Variants of a nanobody designed against PRELI domain containing protein 3B

We start with a nanobody that lays all three of its binding loops, the CDRs, across helices and strands of PRELI domain containing protein 3B, with part of its framework resting alongside. Every structure and outcome here is a computed prediction, and none has been tested at the bench.

Here is the target: MKIWTSEHVFDHPWETVTTAAMQKYPNPMNPSVVGVDVLDRHIDASGKLHSHRLLSTEWGLPSIVKSIIGAARTKTYVQEHSVVDPVAKTMELKSTNISFTNMVSVDERLIYKPHPQDSEKTVLTQEAIITVKGVSLGSYLEGLMASTISSNANKGREAMEWVIHKLNAEIEELTASARGSIRTPMAAAAFVEK

And here is the starting nanobody: EVQLVESGGGVVQPGGSLRLSCAASGFTFSFSYMYWYRQAAGIERELIARIGWGGSTNYVDSVKGRFTISRDNSENTMYLQMNSLRAEDTGLYYCAKAYLFQKPRENLDIWGQGTLVTVSS

Predicted starting complex, target first:
């Protein structure tokens, strides 16, 4: 078992970051995410937005890990549950792999909250718990997977900045000129989310 | 069925005030971005104000300080308070929505019928 943790501060307000998180896929920084299906979305009795998503990925485990679990498979599936609490101003995402569960378990938890000292900033905390099962090099493979998770988290943060930049550019266009072309803010063809 | 119904338009003298309403139904209003557009005769629709699901607001320069967008999630209604109206504010006013979490498709925005605002002396 390997635990990986990270903290990141976005120089953007929580509403903006949460919107970007909901629209994150597809993006050019995460080409390995090849499918996103919304299985369920609802608002609970306390006003929180729940989303259950299935992510299809073709990104690589390290070559050695692929050899152990059979490299013939080109896709893995991750289930994700996100909760947006508009009162507490939190967004929590929990995900787990549902492919290869007899060999590997990766559980992730992401929390987005306003920065406690600057409401124009957002804190992301991430945790991943990695378990490789039934092989003699388990701890070594868990270390390689932690490095892959760290790299993908960095790409994920770049993707968030890319989405935020597009959202902010649209807002800046609105505030800078009424005389320019008027575009529907959600008409960008690069965003695909079910 | 998603529906947006604008109301509150009318005839007003320059310097006057109007309050527009947009009644929404058939979608998750509390987690949607909401927009006011206006269309003068012979001109494309222009976006004039935006309100986020978290309450953030944005305005084009021509209406800043005169117009105030607001929302009441318990009533599924968005408002536009228009003060210090000018002749150039004359037009058909539409509300629109954009989903926080749903991708735009062929028909990205749902439009209401609009409400007419006429500013004339």
């Amino acid at each position: 078992m390997k635990i990986w943790t990270s903290e990141h501060v976005f120089d953007h307000p929580w509403e903006t970051v949460t919107t970007a998180a909901m629209q994150k896929y597809p993006n050019p920084m995460n080409p390995s995410v090849v499918g996103v299906d919304v299985l369920d979305r609802h608002i609970d009795a306390s006003g929180k937005l729940h989303s259950h998503r299935l992510l299809s990925t073709e990104w690589g485990l390290p070559s050695i890990v692929k050899s152990i679990i059979g490299a013939a498979r080109t896709k893995t599936y991750v289930q994700e549950h996100s909760v947006v609490d508009p009162v507490a101003k939190t967004m929590e995402l929990k995900s787990t792999n549902i492919s290869f569960t007899n060999m590997v378990s990766v559980d992730e938890r992401l929390i987005y909250k306003p920065h406690p000292q600057d409401s124009e900033k957002t804190v992301l905390t991430q945790e991943a718990i990695i378990t490789v099962k039934g092989v003699s090099l388990g701890s070594y493979l868990e270390g390689l997977m932690a490095s892959t998770i760290s790299s993908n988290a960095n790409k994920g943060r770049e993707a968030m900045e890319w989405v935020i930049h597009k959202l902010n550019a649209e807002i800046e266009e609105l505030t800078a000129s009424a005389r320019g072309s008027i575009r529907t803010p959600m008409a960008a063809a690069a965003f695909v989310e079910k | 069925e998603v529906q947006l119904v604008e109301s509150g338009g009318g005839v007003v003298q320059p310097g006057g005030s109007l309050r527009l309403s947009c009644a929404a139904s058939g979608f998750t209003f509390s987690f949607s971005y909401m927009y006011w557009y206006r269309q003068a005769a012979g001109i494309e629709r222009e976006l004039i104000a935006r309100i986020g699901w978290g309450g953030s607001t944005n305005y084009v320069d021509s209406v800043k300080g005169r117009f105030t967008i607001s929302r009441d999630n318990s009533e599924n209604t968005m408002y536009l308070q228009m003060n210090s109206l000018r002749a150039e504010d004359t037009g058909l006013y539409y509300c629109a929505k954009a989903y926080l979490f749903q991708k735009p498709r062929e028909n990205l925005d749902i439009w209401g019928q609009g409400t007419l605002v006429t500013v004339s002396s």

Numbering runs sequentially along each chain, with no antibody scheme. In CDR1, Phe31 sits in a hydrophobic patch made by the target's Ile43, Leu49, Val84 and Pro86. The nanobody's Tyr33 and CDR2 gather around target Glu15 and Thr19, while CDR3 reaches target Met22, Gln23 and Arg41. The framework leans on the target helix bearing Leu174 and Ala178. This design is our running best to begin with.

Our first candidate, Y59N in CDR2, comes out behind in the prediction. Tyr59 only grazes target Thr175, yet with asparagine the nanobody cannot be placed reliably. So faint a contact hardly explains that; perhaps the ring supports the nanobody's own structure.

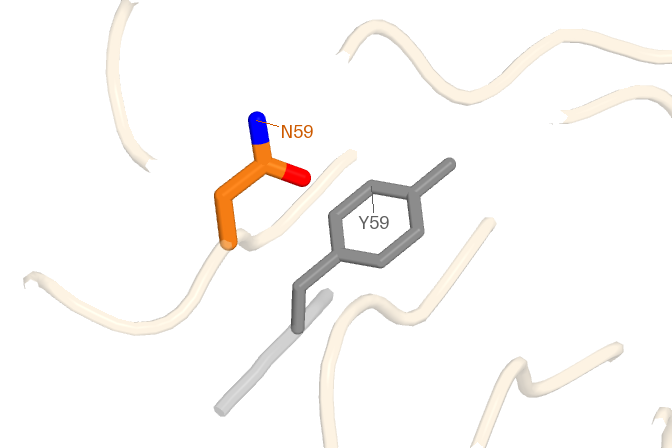
Y59N is shown with the old side chain gray and the new one orange; target residues, blue in the close-ups, are too distant to appear here. Dashes in these pictures mark polar contacts in a single prediction; a bond that most other predictions lack is treated as absent in the text.

Pairing S56D with Y59S is predicted to diminish binding. Ser56 hydrogen-bonds to target Glu15 through both backbone and side chain, and the candidate has no dependable placement. An aspartate could repel that glutamate, but Tyr59 is lost too, so we cannot divide the blame.

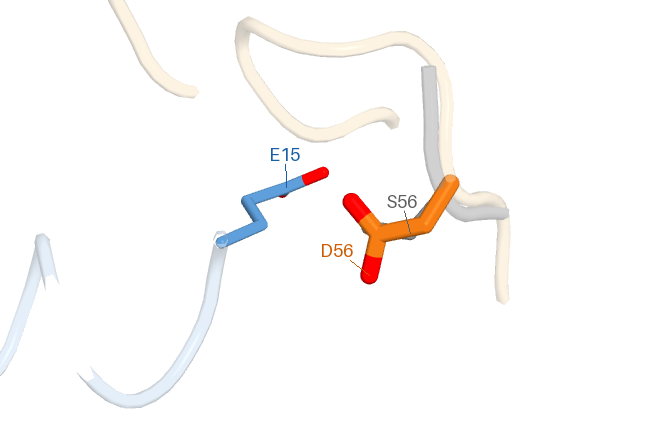
S56D is shown beside target Glu15, with the candidate laid onto the running best's pose.

With N58I in CDR2 and F101M in CDR3, predicted affinity is about the same, and neither mutation is kept. Isoleucine lies against target Ile171, as asparagine does. In a shifted pose, methionine keeps target Met22 but trades Arg41 and Leu49 for Gln23. The mutations may each be neutral, or they may cancel.

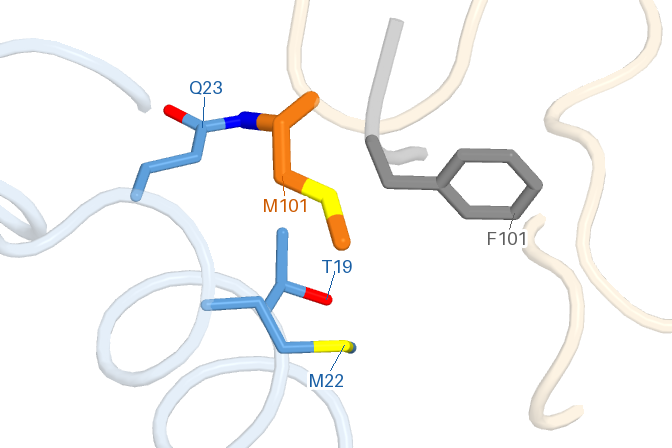
F101M appears with target Thr19, Met22 and Gln23, with the old binder laid onto the new pose.

Next is R50K in CDR2, and the modelled interaction gets weaker. Arg50 rests against target Ile171, whereas the lysine version has no well-defined pose. The positive charge is preserved, which suggests that arginine's reach or its broad, flat tip is what matters.

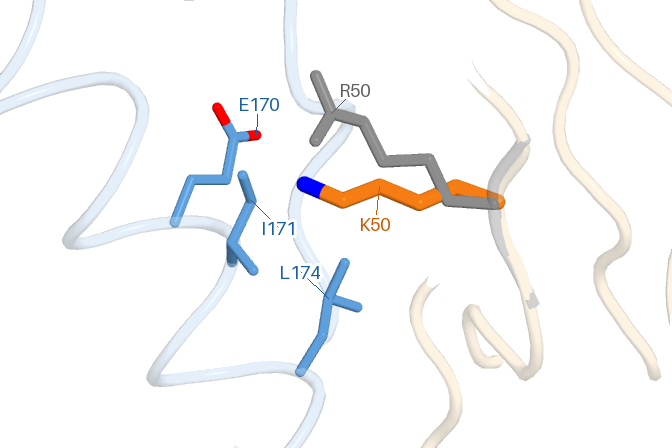
R50K is overlaid on the running best's pose near target Glu170, Ile171 and Leu174.

G52D, in the same loop, gives lower predicted affinity. Gly52 just brushes target Glu15, and with aspartate the nanobody's position becomes uncertain. A side chain here probably crowds the loop, and this one also brings negative charge toward an acid.

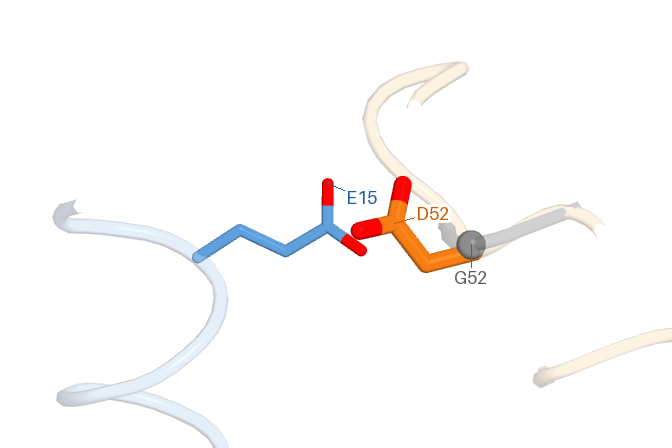
G52D is drawn next to target Glu15, using the running best's pose.

Combining Y33F in CDR1 with G52D comes out behind in the prediction. Phenylalanine lacks the hydroxyl that lets Tyr33 hydrogen-bond to target Glu15 and Thr19, and no trustworthy arrangement emerges. Since G52D is unfavorable alone, we learn little about Y33F itself.

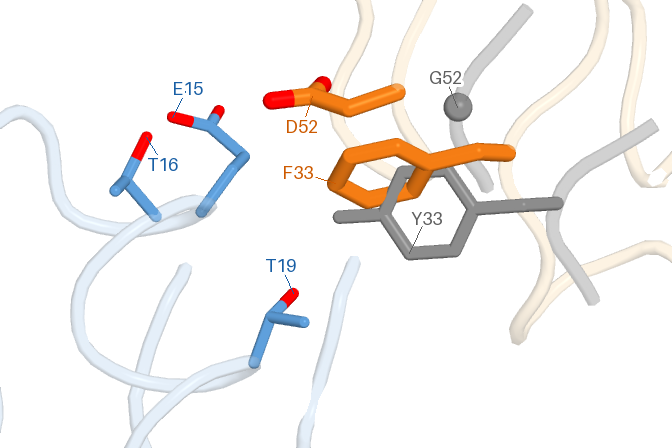
Y33F and G52D are shown with target Glu15, Thr16 and Thr19.

Now take F31H, which is predicted to diminish binding. Phe31 nestles among target Ile43, Leu49, Val84 and Pro86, while the histidine candidate finds no convincing seat. A smaller, more polar ring is presumably a poor partner for that greasy surface.

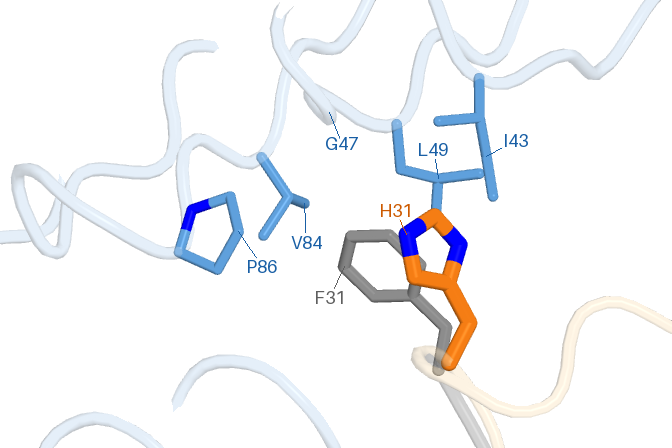
F31H is laid onto the running best's pose among target Ile43, Gly47, Leu49, Val84 and Pro86.

With Q102D in CDR3, the modelled interaction gets far stronger. Gln102 has no consistent partner on the target, but the pose shifts and Asp102 makes a backbone hydrogen bond to target Gln23. Because the bond involves backbone, the shorter side chain may help by settling the loop's shape. This candidate becomes the running best.

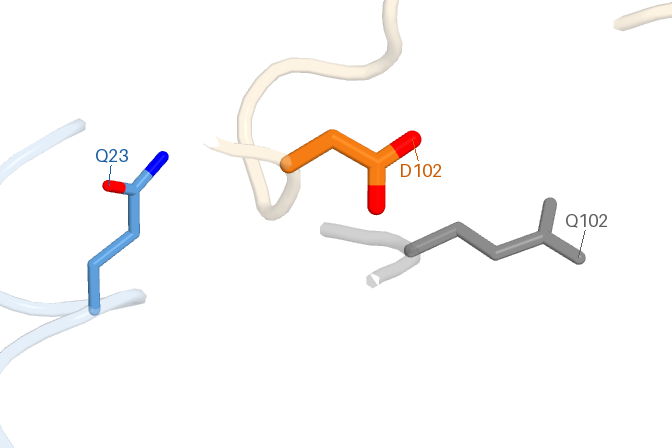
Q102D is shown by target Gln23, with the old binder laid onto the new pose.

Adding S30W and W53N makes predicted affinity much lower. Ser30 only skims target Ile43, but Trp53 lies against target Trp14, Glu15, Thr18 and Val84 and hydrogen-bonds to Thr19. The candidate cannot be positioned with confidence. Losing that broad ring is the likelier cause, although new bulk at nanobody position 30 may contribute.

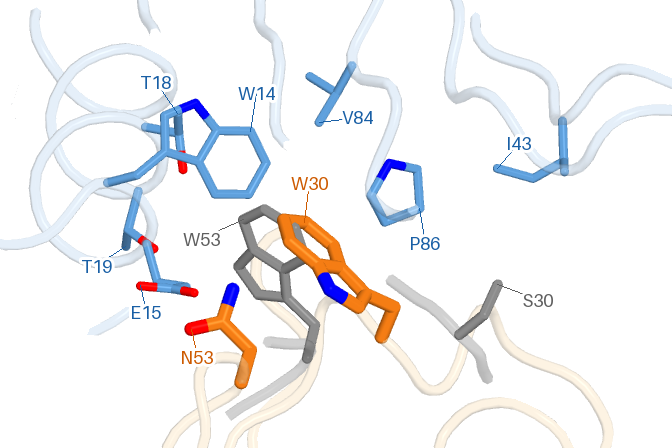
W53N and S30W appear with target Trp14, Glu15, Thr18, Thr19, Ile43, Val84 and Pro86.

The candidate carrying F31L and Y33F comes out behind in the prediction. Leu31 keeps target Ile43, Leu49 and Pro86 but loses Val84. Phe33 still touches target Thr19, without the hydrogen bonds to it and Glu15. The pose moves and Trp53 picks up target Pro86, apparently too little to compensate. Either mutation could be responsible.

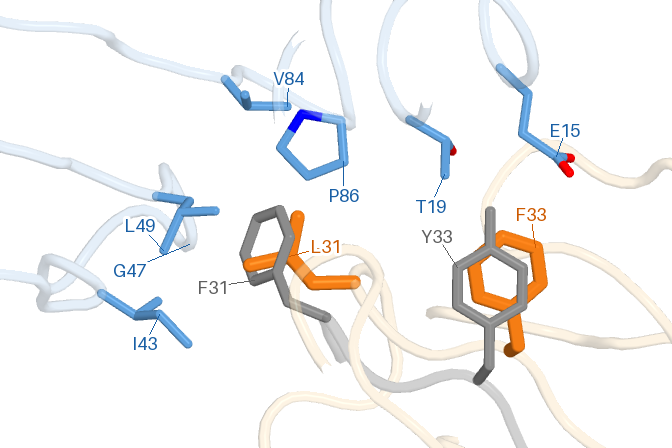
F31L and Y33F are shown with target residues including Glu15, Thr19, Ile43, Leu49, Val84 and Pro86.

Put F31Y together with G52D, and the modelled interaction gets far weaker. Tyrosine brings a hydroxyl to the hydrophobic patch that Phe31 occupies, and aspartate again comes near target Glu15. There is no reliable pose to inspect, and with G52D present we cannot judge the tyrosine separately.

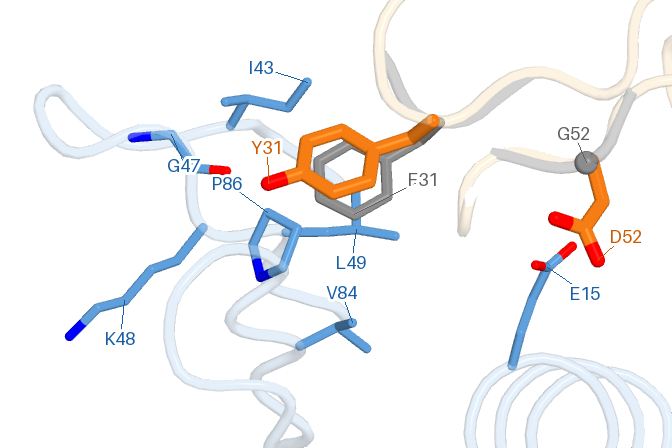
F31Y and G52D are laid onto the running best's pose near target residues including Glu15, Ile43, Leu49 and Val84.

Y99N in CDR3 leaves predicted binding essentially unchanged. Tyr99 makes no lasting contact, and asparagine only brushes target Gln23. The pose adjusts, giving Trp53 a backbone hydrogen bond to target Glu15 with no evident benefit. Nanobody position 99 seems peripheral, and the tyrosine stays.

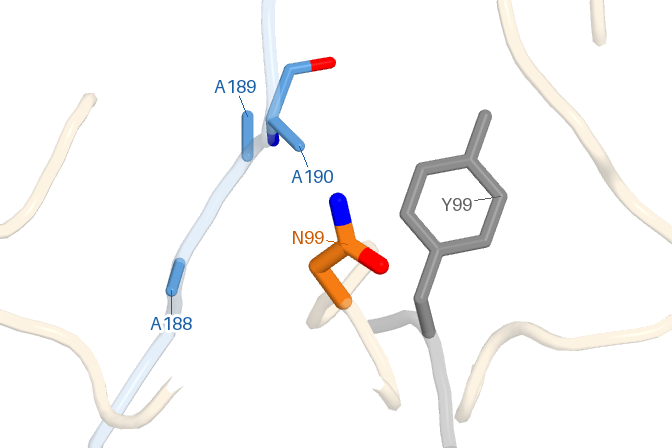
Y99N is shown with target Ala188, Ala189 and Ala190.

For F101I, predicted affinity is lower. In the running best, Phe101 presses against target Met22 and Arg41, whereas isoleucine, in a shifted pose, scarcely reaches those residues or Gln23. Trp53 gains a backbone hydrogen bond to target Glu15, but the shorter, branched side chain seems unable to replace the ring.

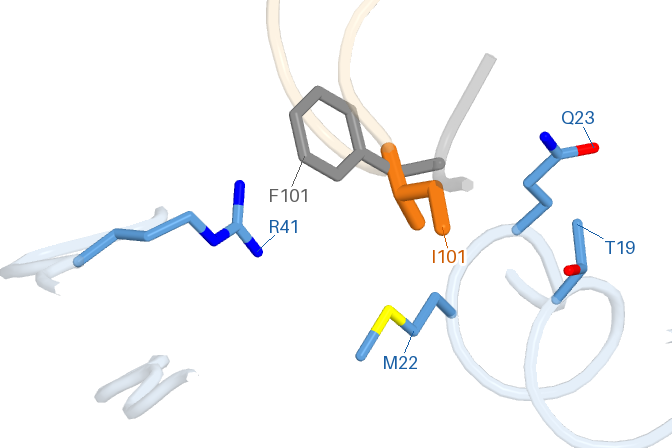
F101I is drawn with target Thr19, Met22, Gln23 and Arg41.

S30D with F101W is predicted to boost binding. Asp30 gives up serine's light touch on target Ile43. Trp101 lies against target Arg41 and Leu49, where phenylalanine meets Met22 and Arg41, and the altered pose brings nanobody Pro104 against target Glu170. The larger ring plausibly covers this surface better, though the pairing does not isolate its effect. Both mutations enter the running best.

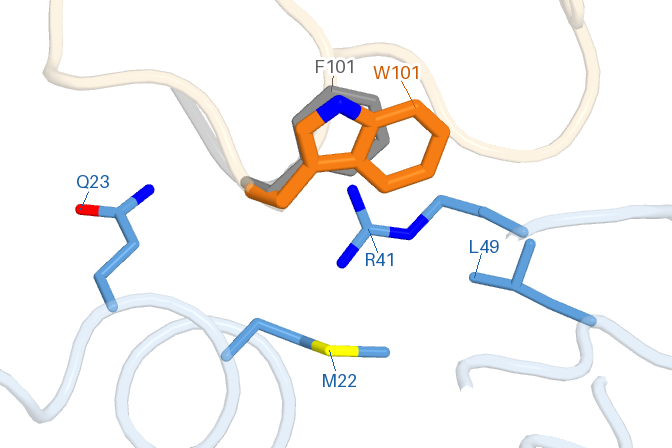
F101W appears with target Met22, Gln23, Arg41 and Leu49.

Then come T28I and D30S in CDR1, and this candidate comes out ahead in the prediction. Isoleucine meets target Ile43 as threonine does, but offers a more hydrophobic surface, and the restored Ser30 grazes that residue again. As the pose shifts, Phe31 gains target Lys48 and Leu100 gains target Thr19. We cannot credit either mutation alone, and both are kept.

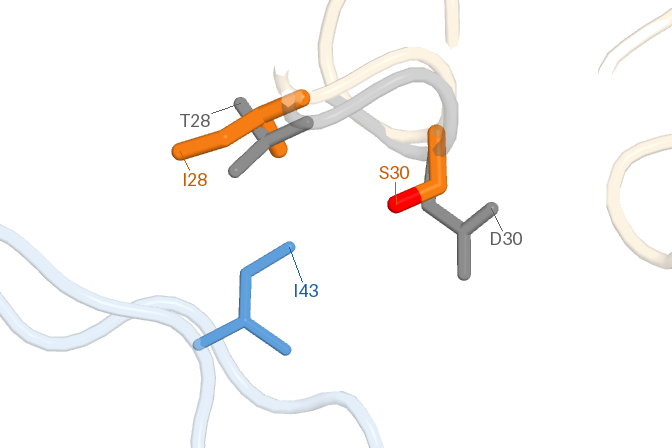
T28I and D30S are shown beside target Ile43.

That candidate is the best overall. It differs from the start by T28I, F101W and Q102D, with a confidently modelled interface and far higher predicted affinity.

Here is its sequence: EVQLVESGGGVVQPGGSLRLSCAASGFIFSFSYMYWYRQAAGIERELIARIGWGGSTNYVDSVKGRFTISRDNSENTMYLQMNSLRAEDTGLYYCAKAYLWDKPRENLDIWGQGTLVTVSS

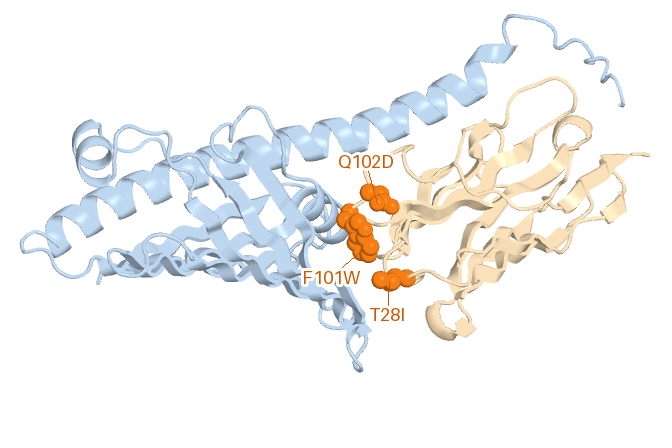
The whole final complex shows the target in pale blue and the nanobody in pale orange, with side chains that differ from the start as orange spheres.

So what does this target want from a binder? On its hydrophobic patch around Ile43, Leu49 and Val84, the predictions favor a nonpolar ring at nanobody position 31, probably helped by isoleucine at 28. Around target Glu15 and Thr19, they favor keeping the nanobody's bulky Trp53, the hydroxyls of Tyr33 and Ser56, and the tiny Gly52, although only the glycine is tested alone.

In CDR3, they favor a large aromatic at 101, which in the final design covers target Met22, Arg41 and Leu49. The clearest single gain is aspartate at 102, which joins Leu100 in backbone hydrogen bonding to target Gln23. Along the target helix from Ile171 to Arg179, the favored design keeps Arg50 and Tyr59, and its framework Asp61 forms a salt bridge with that target arginine.

The predictions argue against placing acids near target Glu15, putting histidine at nanobody position 31, or shrinking the aromatic side chains that carry the interface. Even a swap as mild as lysine for the nanobody's Arg50 is predicted to cost binding.